# Designing a minibinder for a Mycobacteriales carrier domain-containing protein

The target is a carrier domain-containing protein from Mycobacteriales.

Target sequence: MGSTNDAVTNIVIDELELEETIDSVDVDADLIDEYEADSLGLIQVLARLNKEIGVKIPRDQAGGLTTIRKIWDRVNTDLVASAS

Starting binder sequence: EEDDDDDELEILMDVVEEFMDALDDPKFDIPSPVNRFVKLVKDFIGDPPEEIVEVIKKIEDVGKSGGGDAKDELKDLLKELYDLIEEEKKKKK

Every structure and outcome here comes from computer prediction, and none is a laboratory measurement.

## The two contacting helices

Step 1. What does E8->D/A22->E/L40->F do to the starting binder?

Prediction: The change is computed to be favorable and becomes the current lead. On the binder's second helix, F40 keeps leucine's contacts with the target's A47 and R48, and its broader ring also reaches Q44. On the first helix, E22 adds a hydrogen bond to the target's S39 as E18 loses its own, while D8 preserves the salt bridge to the target's K51. The credit cannot be divided among the three mutations.

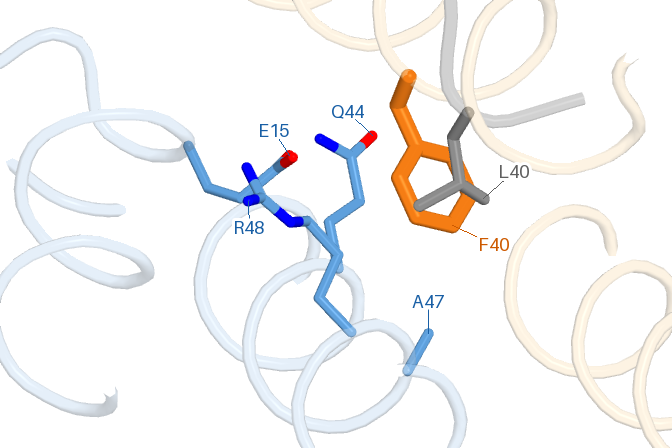
L40->F near the target's E15, Q44, A47 and R48, with the old side chain gray, the new one orange and target residues blue. The close-ups each come from a single predicted structure, whose polar contacts are dashed; the text counts only contacts that most of the models share.

Step 2. How does the current lead respond to D14->E/P33->A/I85->L?

Prediction: This set is computed to be favorable, and all three mutations carry forward. Their own contacts explain little: E14 still grazes the target's R59, A33 grazes its L40, and L85 makes no lasting contact. Removing proline may let the second helix settle differently. Elsewhere, the binder's N35 gains a hydrogen bond to the target's E17, and V15 now rests against its Q44.

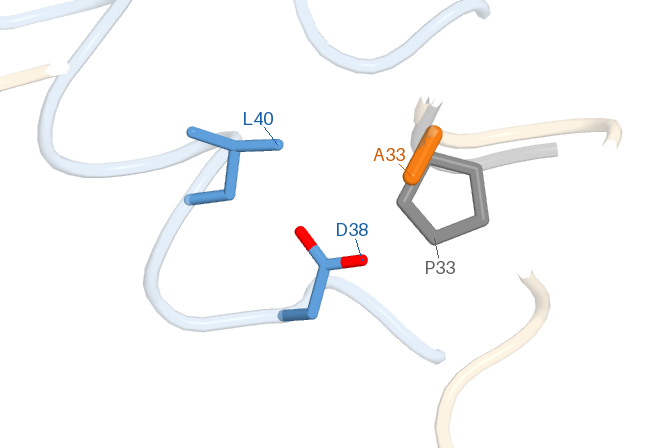
P33->A beside the target's D38 and L40.

Step 3. What follows from E18->V/K39->E/F44->V?

Prediction: The result is computed to be unfavorable, so the lead stands. Binder position 18 gives up a salt bridge to the target's R59 but still lies against S39 and I43. Reversing the charge at binder position 39 removes the bridge to the target's D14. V44, far smaller than phenylalanine, leaves the target's A47 and hardly reaches K51. Any of these losses could matter.

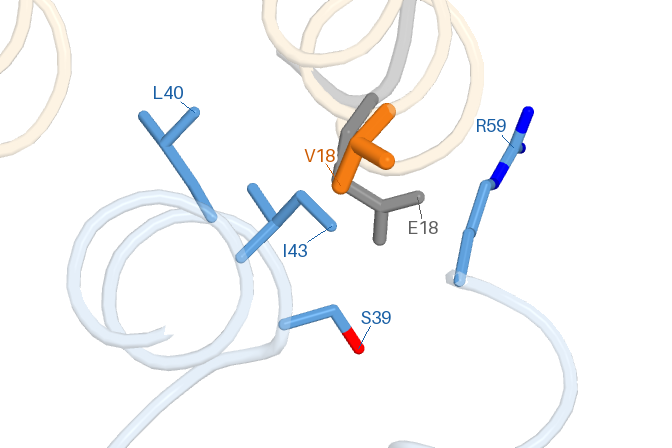
E18->V with the target's S39, L40, I43 and R59.

Step 4. Where does E17->R/A33->R/F37->Y take the design?

Prediction: It is computed to be strongly unfavorable. The binder's E17 pairs with the target's R59, and arginine turns that attraction into a meeting of positive charges, a plausible cost. R33 gains a salt bridge to the target's D38, and Y37 only brushes Q44, as phenylalanine does. The binder's E22 and N35 also lose hydrogen bonds.

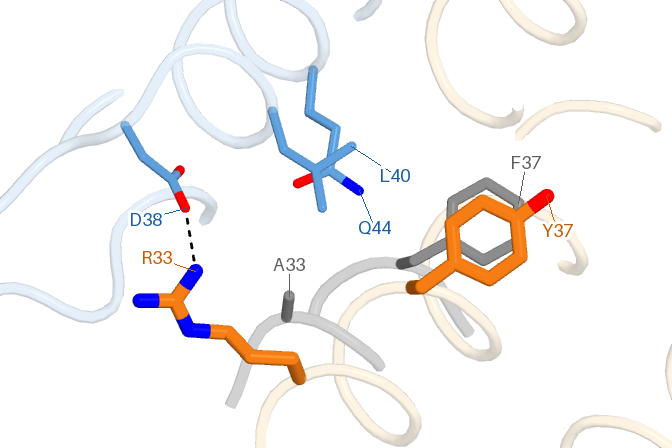
A33->R/F37->Y near the target's D38, L40 and Q44.

## The surface around the target's I43 and Q44

Step 5. What happens with E14->R/V15->I/E22->I, all on the first helix?

Prediction: A strongly unfavorable effect is computed. I15 adds contact with the target's I43, and I22 meets its L40. However, isoleucine's side chain cannot replace the hydrogen bonds from E22 to the target's S39, and R14 brings positive charge near its R59. Polar complementarity may be worth more here than the added nonpolar contact.

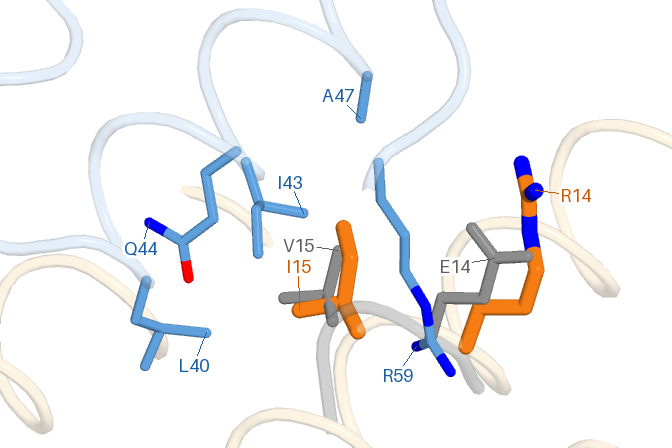
V15->I/E14->R facing the target's L40, I43, Q44, A47 and R59.

Step 6. And R36->Y/F40->I/F44->E, all on the second helix?

Prediction: These are computed to be highly unfavorable, with no reliable placement of the binder. In the lead, R36 lies against the target's E17 and bridges to D38, while the two phenylalanines cover its E15, Q44, A47, R48 and K51. Removing a charge pair and both rings probably strips away too much, though the new contacts are unknown.

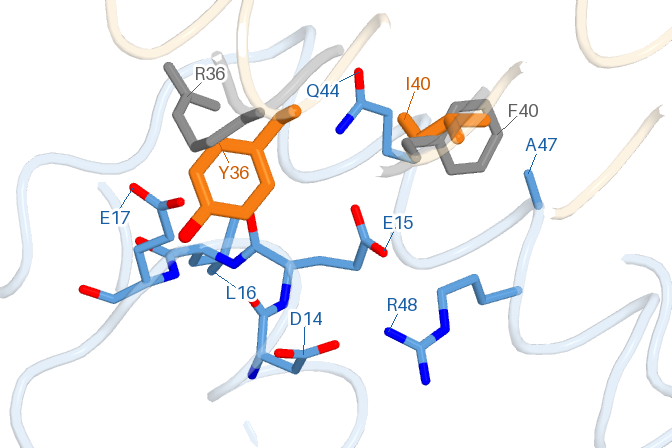
R36->Y/F40->I laid onto the lead's pose, near the target's D14, E15, E17, Q44, A47 and R48.

## The target's R59 and the neighboring surface

Step 7. Does D21->E/E51->D make a difference?

Prediction: The pair is computed to be about neutral and is not kept. Either acid at binder position 21 bridges to the target's R59, whose flexible side chain can presumably accommodate both lengths. Position 51, on the third helix, has no lasting target contact either way.

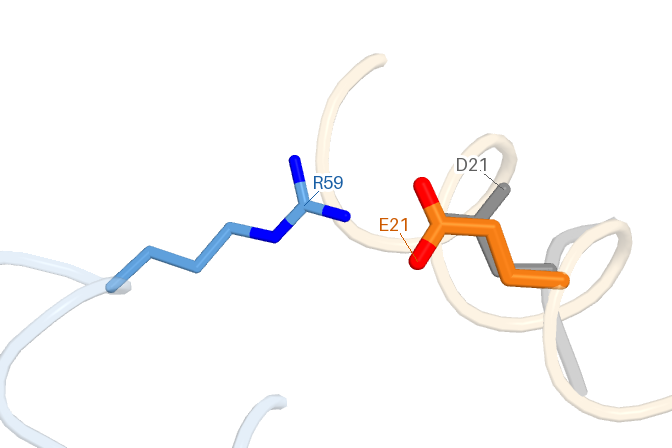
D21->E beside the target's R59.

Step 8. How does E18->L/R36->H/K39->R fare?

Prediction: It is computed to be markedly unfavorable. L18 keeps contact with the target's L40 and I43 but loses S39 and R59. H36, shorter than arginine and mostly uncharged, drops the bridge to the target's D38. R39 pairs with both D14 and E17 on the target, which apparently cannot offset the losses.

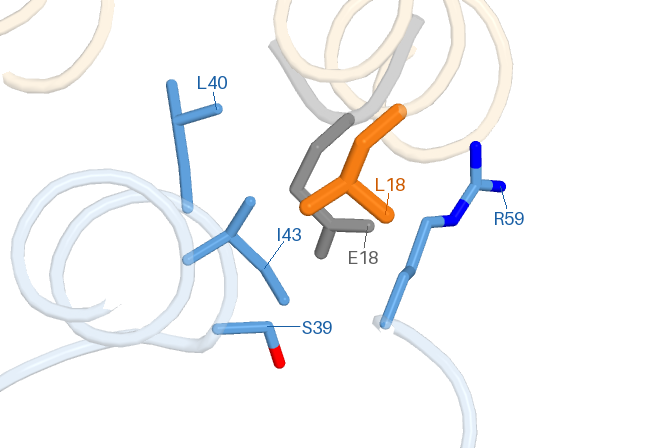
E18->L with the target's S39, L40, I43 and R59.

Step 9. What comes of the aromatic mutations I11->Y/F19->W/F40->Y?

Prediction: Together they are computed to be very unfavorable. Y11 retains the target's A47 and N50, adds L46, and hydrogen-bonds to the backbone of I57. W19 stays against the target's L40, while Y40 loses its E15 and R48. The larger side chains may prevent the helices from seating as closely, even where they add contacts.

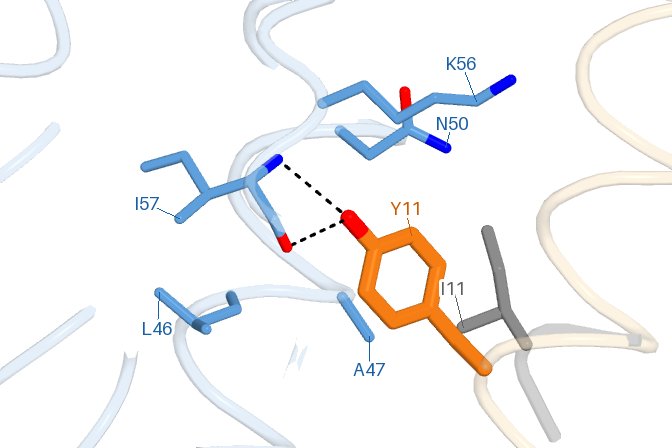
I11->Y among the target's L46, A47, N50, K56 and I57.

Step 10. What is the effect of V15->M/E18->D/N35->D?

Prediction: The effect is computed to be strongly unfavorable. M15 adds contact with the target's I43. D18 keeps the bridge to R59 but loses the target's S39, L40 and I43, suggesting that glutamate's extra carbon helps cover this patch. D35 replaces a hydrogen bond to the target's E17 with likely repulsion between two acids.

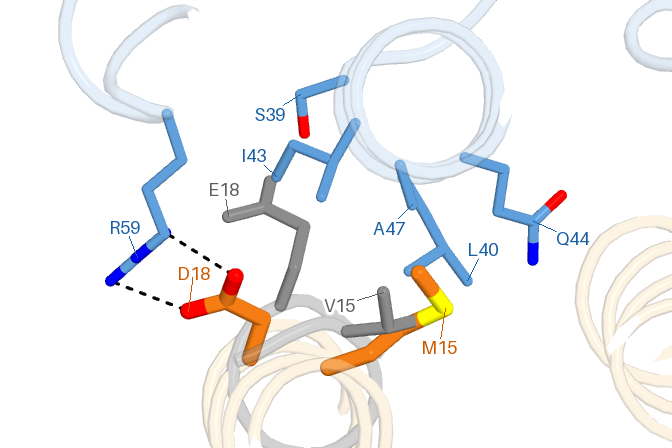
E18->D/V15->M near the target's S39, L40, I43, Q44 and R59.

Step 11. What about E18->V/K93->Q?

Prediction: This pair is computed to be favorable and becomes the current lead. V18 sits against the target's S39, I43 and R59 without a salt bridge. The binder's V15 now reaches the target's I43 and F37 reaches its L40, although E22 comes near its acidic D38. Since Q93, at the chain's end, makes no lasting contact, compact nonpolar packing by valine is the likelier cause. That suggests the setback in step 3 comes from K39->E, F44->V or both.

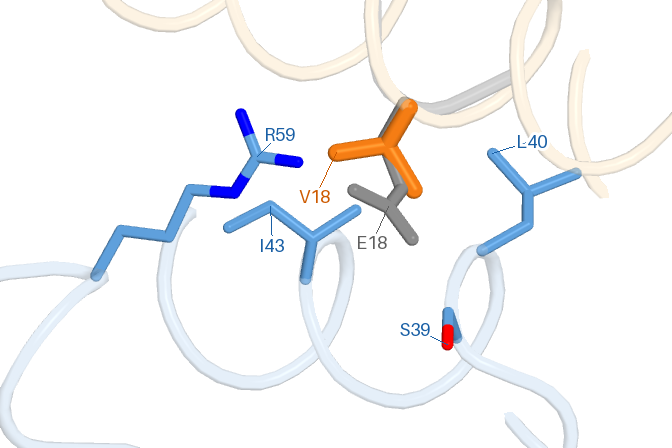
E18->V against the target's S39, L40, I43 and R59.

## The charged edges

Step 12. How does the new lead take D8->L/R36->M/F44->P?

Prediction: The combination is computed to be heavily unfavorable. L8 cannot form the salt bridge to the target's K51, and M36 cannot form the one to D38. P44 loses the packing against the target's A47 and K51 and the backbone hydrogen bond to K51. Proline may also distort the second helix.

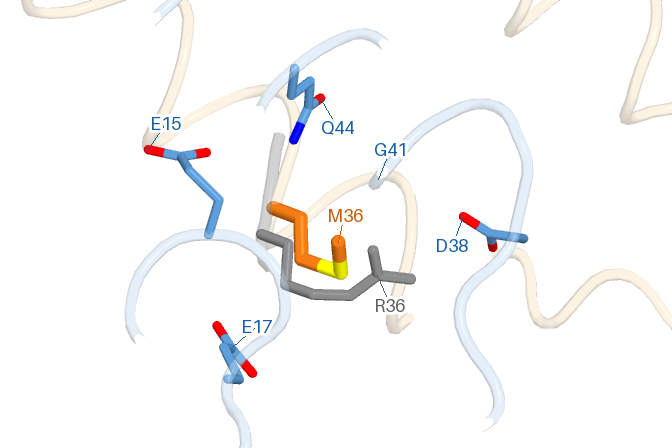
R36->M near the target's E15, E17, D38, G41 and Q44.

Step 13. What changes with A33->G/K39->R/I52->M?

Prediction: The outcome is computed to be essentially unchanged, and the lead stays. R39 switches its salt bridge from the target's D14 to E17, so either basic residue finds a partner. G33 skims the target's L40 as alanine does, and M52 has no lasting target contact. This hints that K39->R is not the main problem in step 8.

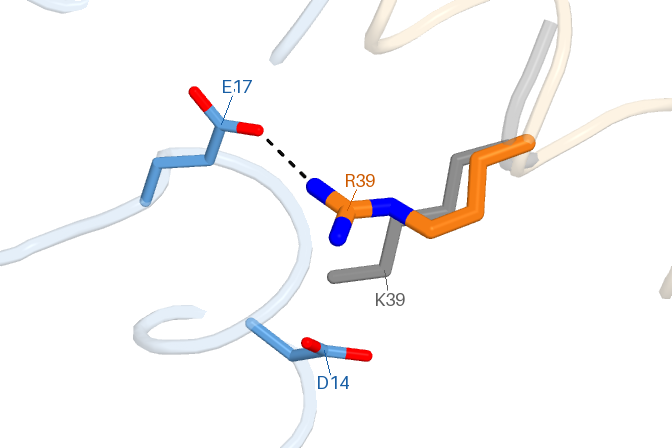
K39->R with the target's D14 and E17.

Step 14. What does D7->E/E14->W/A33->R bring?

Prediction: These mutations are computed to be unfavorable. W14 lies against the target's I43 and R59, and R33 bridges to D38. However, E7 touches the target's K56 without aspartate's salt bridge, and the binder's F28 and F37 lose contact with the target's D38 and L40, respectively. Added bulk may be displacing useful neighbors.

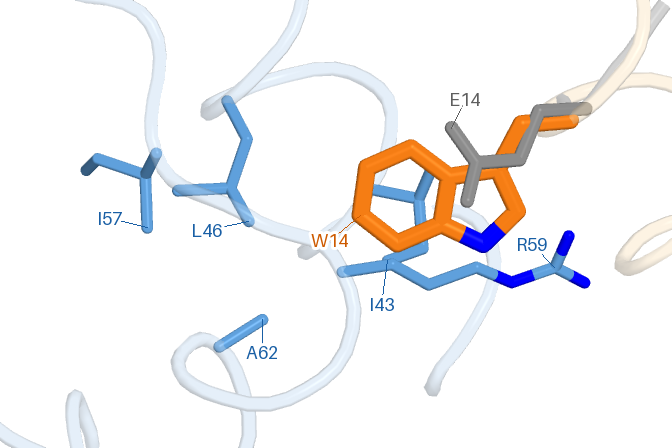
E14->W near the target's I43, L46, I57, R59 and A62.

Step 15. How does D21->E/G46->P/L74->V compare with the lead?

Prediction: It is computed to be roughly neutral and is set aside. In this lead, D21 only grazes the target's R59, and the longer E21 restores a salt bridge. Neither P46, in a loop, nor V74, on the fourth helix, makes lasting target contact. As in step 7, the choice of acid seems to matter little.

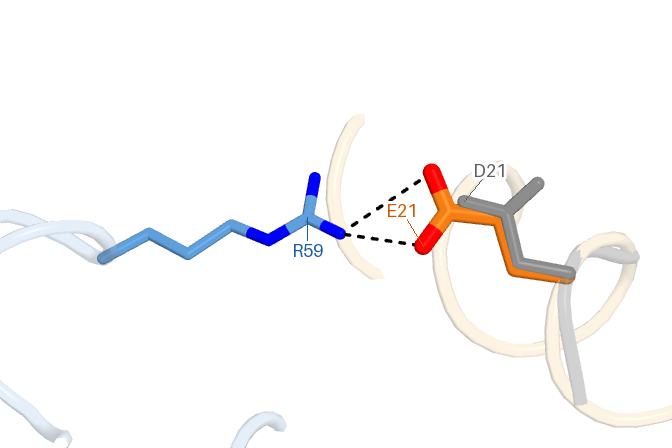
D21->E reaching the target's R59.

## The patch around the target's L40

Step 16. What results from F19->L/R36->H/F37->N?

Prediction: The result is computed to be sharply unfavorable. Both binder phenylalanines rest on the target's L40, and neither replacement keeps that contact. H36 loses the bridge to the target's D38 but hydrogen-bonds to E17 and Q44, and N37 also bonds to Q44. These polar contacts seem a poor exchange for covering an exposed leucine.

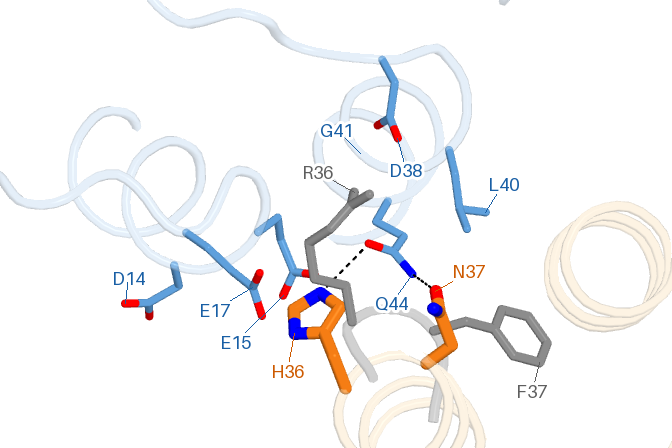
R36->H/F37->N near the target's E15, E17, D38, L40 and Q44.

Step 17. How does E14->L/F19->N/A33->G turn out?

Prediction: This set is computed to be strongly unfavorable, and the complex cannot be modelled with confidence. In the lead, E14 and A33 touch the target only lightly, and glycine at 33 is tolerated in step 13. Replacing F19 with a small polar residue may uncover the target's L40, though L14 could also contribute.

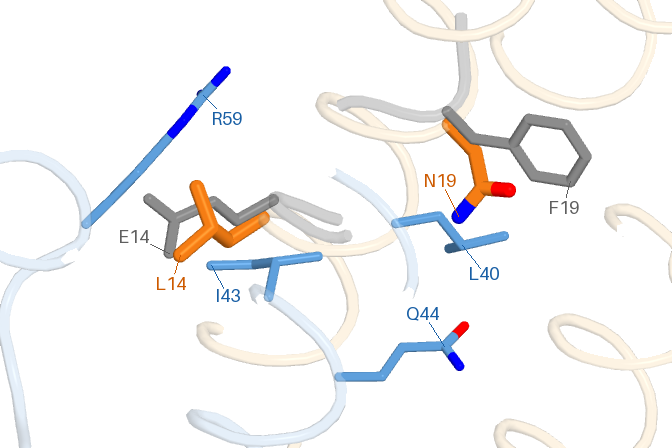
E14->L/F19->N with the target's L40, I43, Q44 and R59.

Step 18. What do three tyrosines, V15->Y/A33->Y/F44->Y, do?

Prediction: They are computed to be highly unfavorable. Each adds a hydrogen bond: Y15 to the target's Q44, Y33 to D38, and Y44 to the backbone of A47. Meanwhile, the binder's D7 loses its bridge to the target's K56, and E22 its bond to the backbone of S39. The contacts do not fully explain so large a drop, but crowding is plausible.

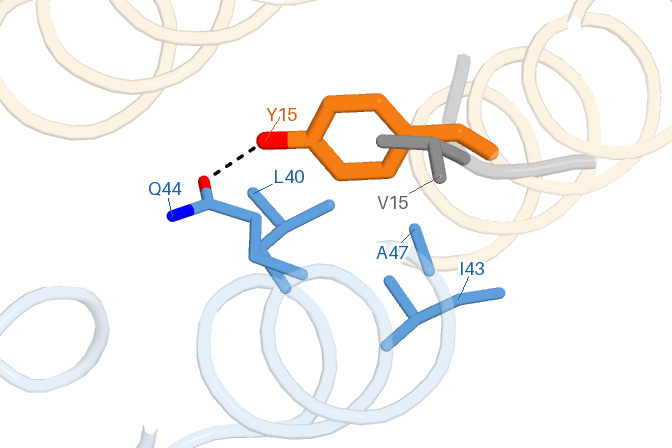
V15->Y against the target's L40, I43, Q44 and A47.

## What this target wants

The best design is the lead from step 11, carrying E8->D/D14->E/E18->V/A22->E/P33->A/L40->F/I85->L/K93->Q. It is computed to be far more favorable than the start, with a confidently modelled interface.

Final binder sequence: EEDDDDDDLEILMEVVEVFMDELDDPKFDIPSAVNRFVKFVKDFIGDPPEEIVEVIKKIEDVGKSGGGDAKDELKDLLKELYDLLEEEKKKKQ

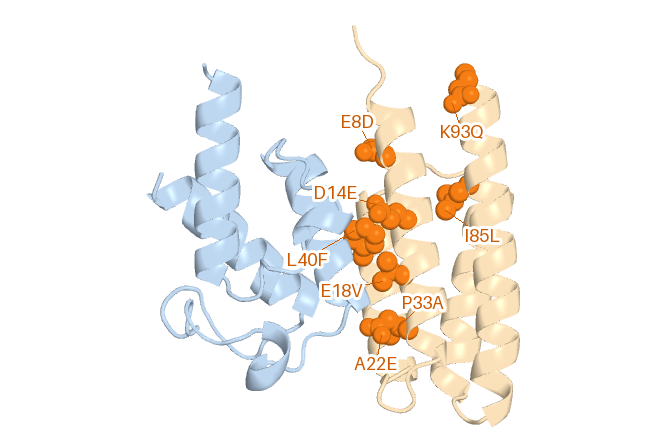
The final complex, with the target pale blue, the binder pale orange and side chains that differ from the start as orange spheres.

The predictions favor a nonpolar center on the binder's first two helices. Compact I11, V15 and V18 fit against the target's A47, Q44 and I43. The binder's F19, F28 and F37 cover the target's L40, while F40 and F44 span the stretch from Q44 to K51.

Around that center, they favor matched polar partners: binder acids at 7 and 8 for the target's K56 and K51, E22 for its S39, N35 for its E17, R36 for its D38, and lysine or arginine at 39 for its D14 or E17.

They disfavor designs that replace R36 or the phenylalanines at 19, 40 and 44, enlarge positions 11, 15 or 33, or put positive charge near the target's R59 or acids near its D14 and E17. Because every step combines mutations, these preferences are inferences. Across the steps, extra contacts alone are a poor guide to predicted binding.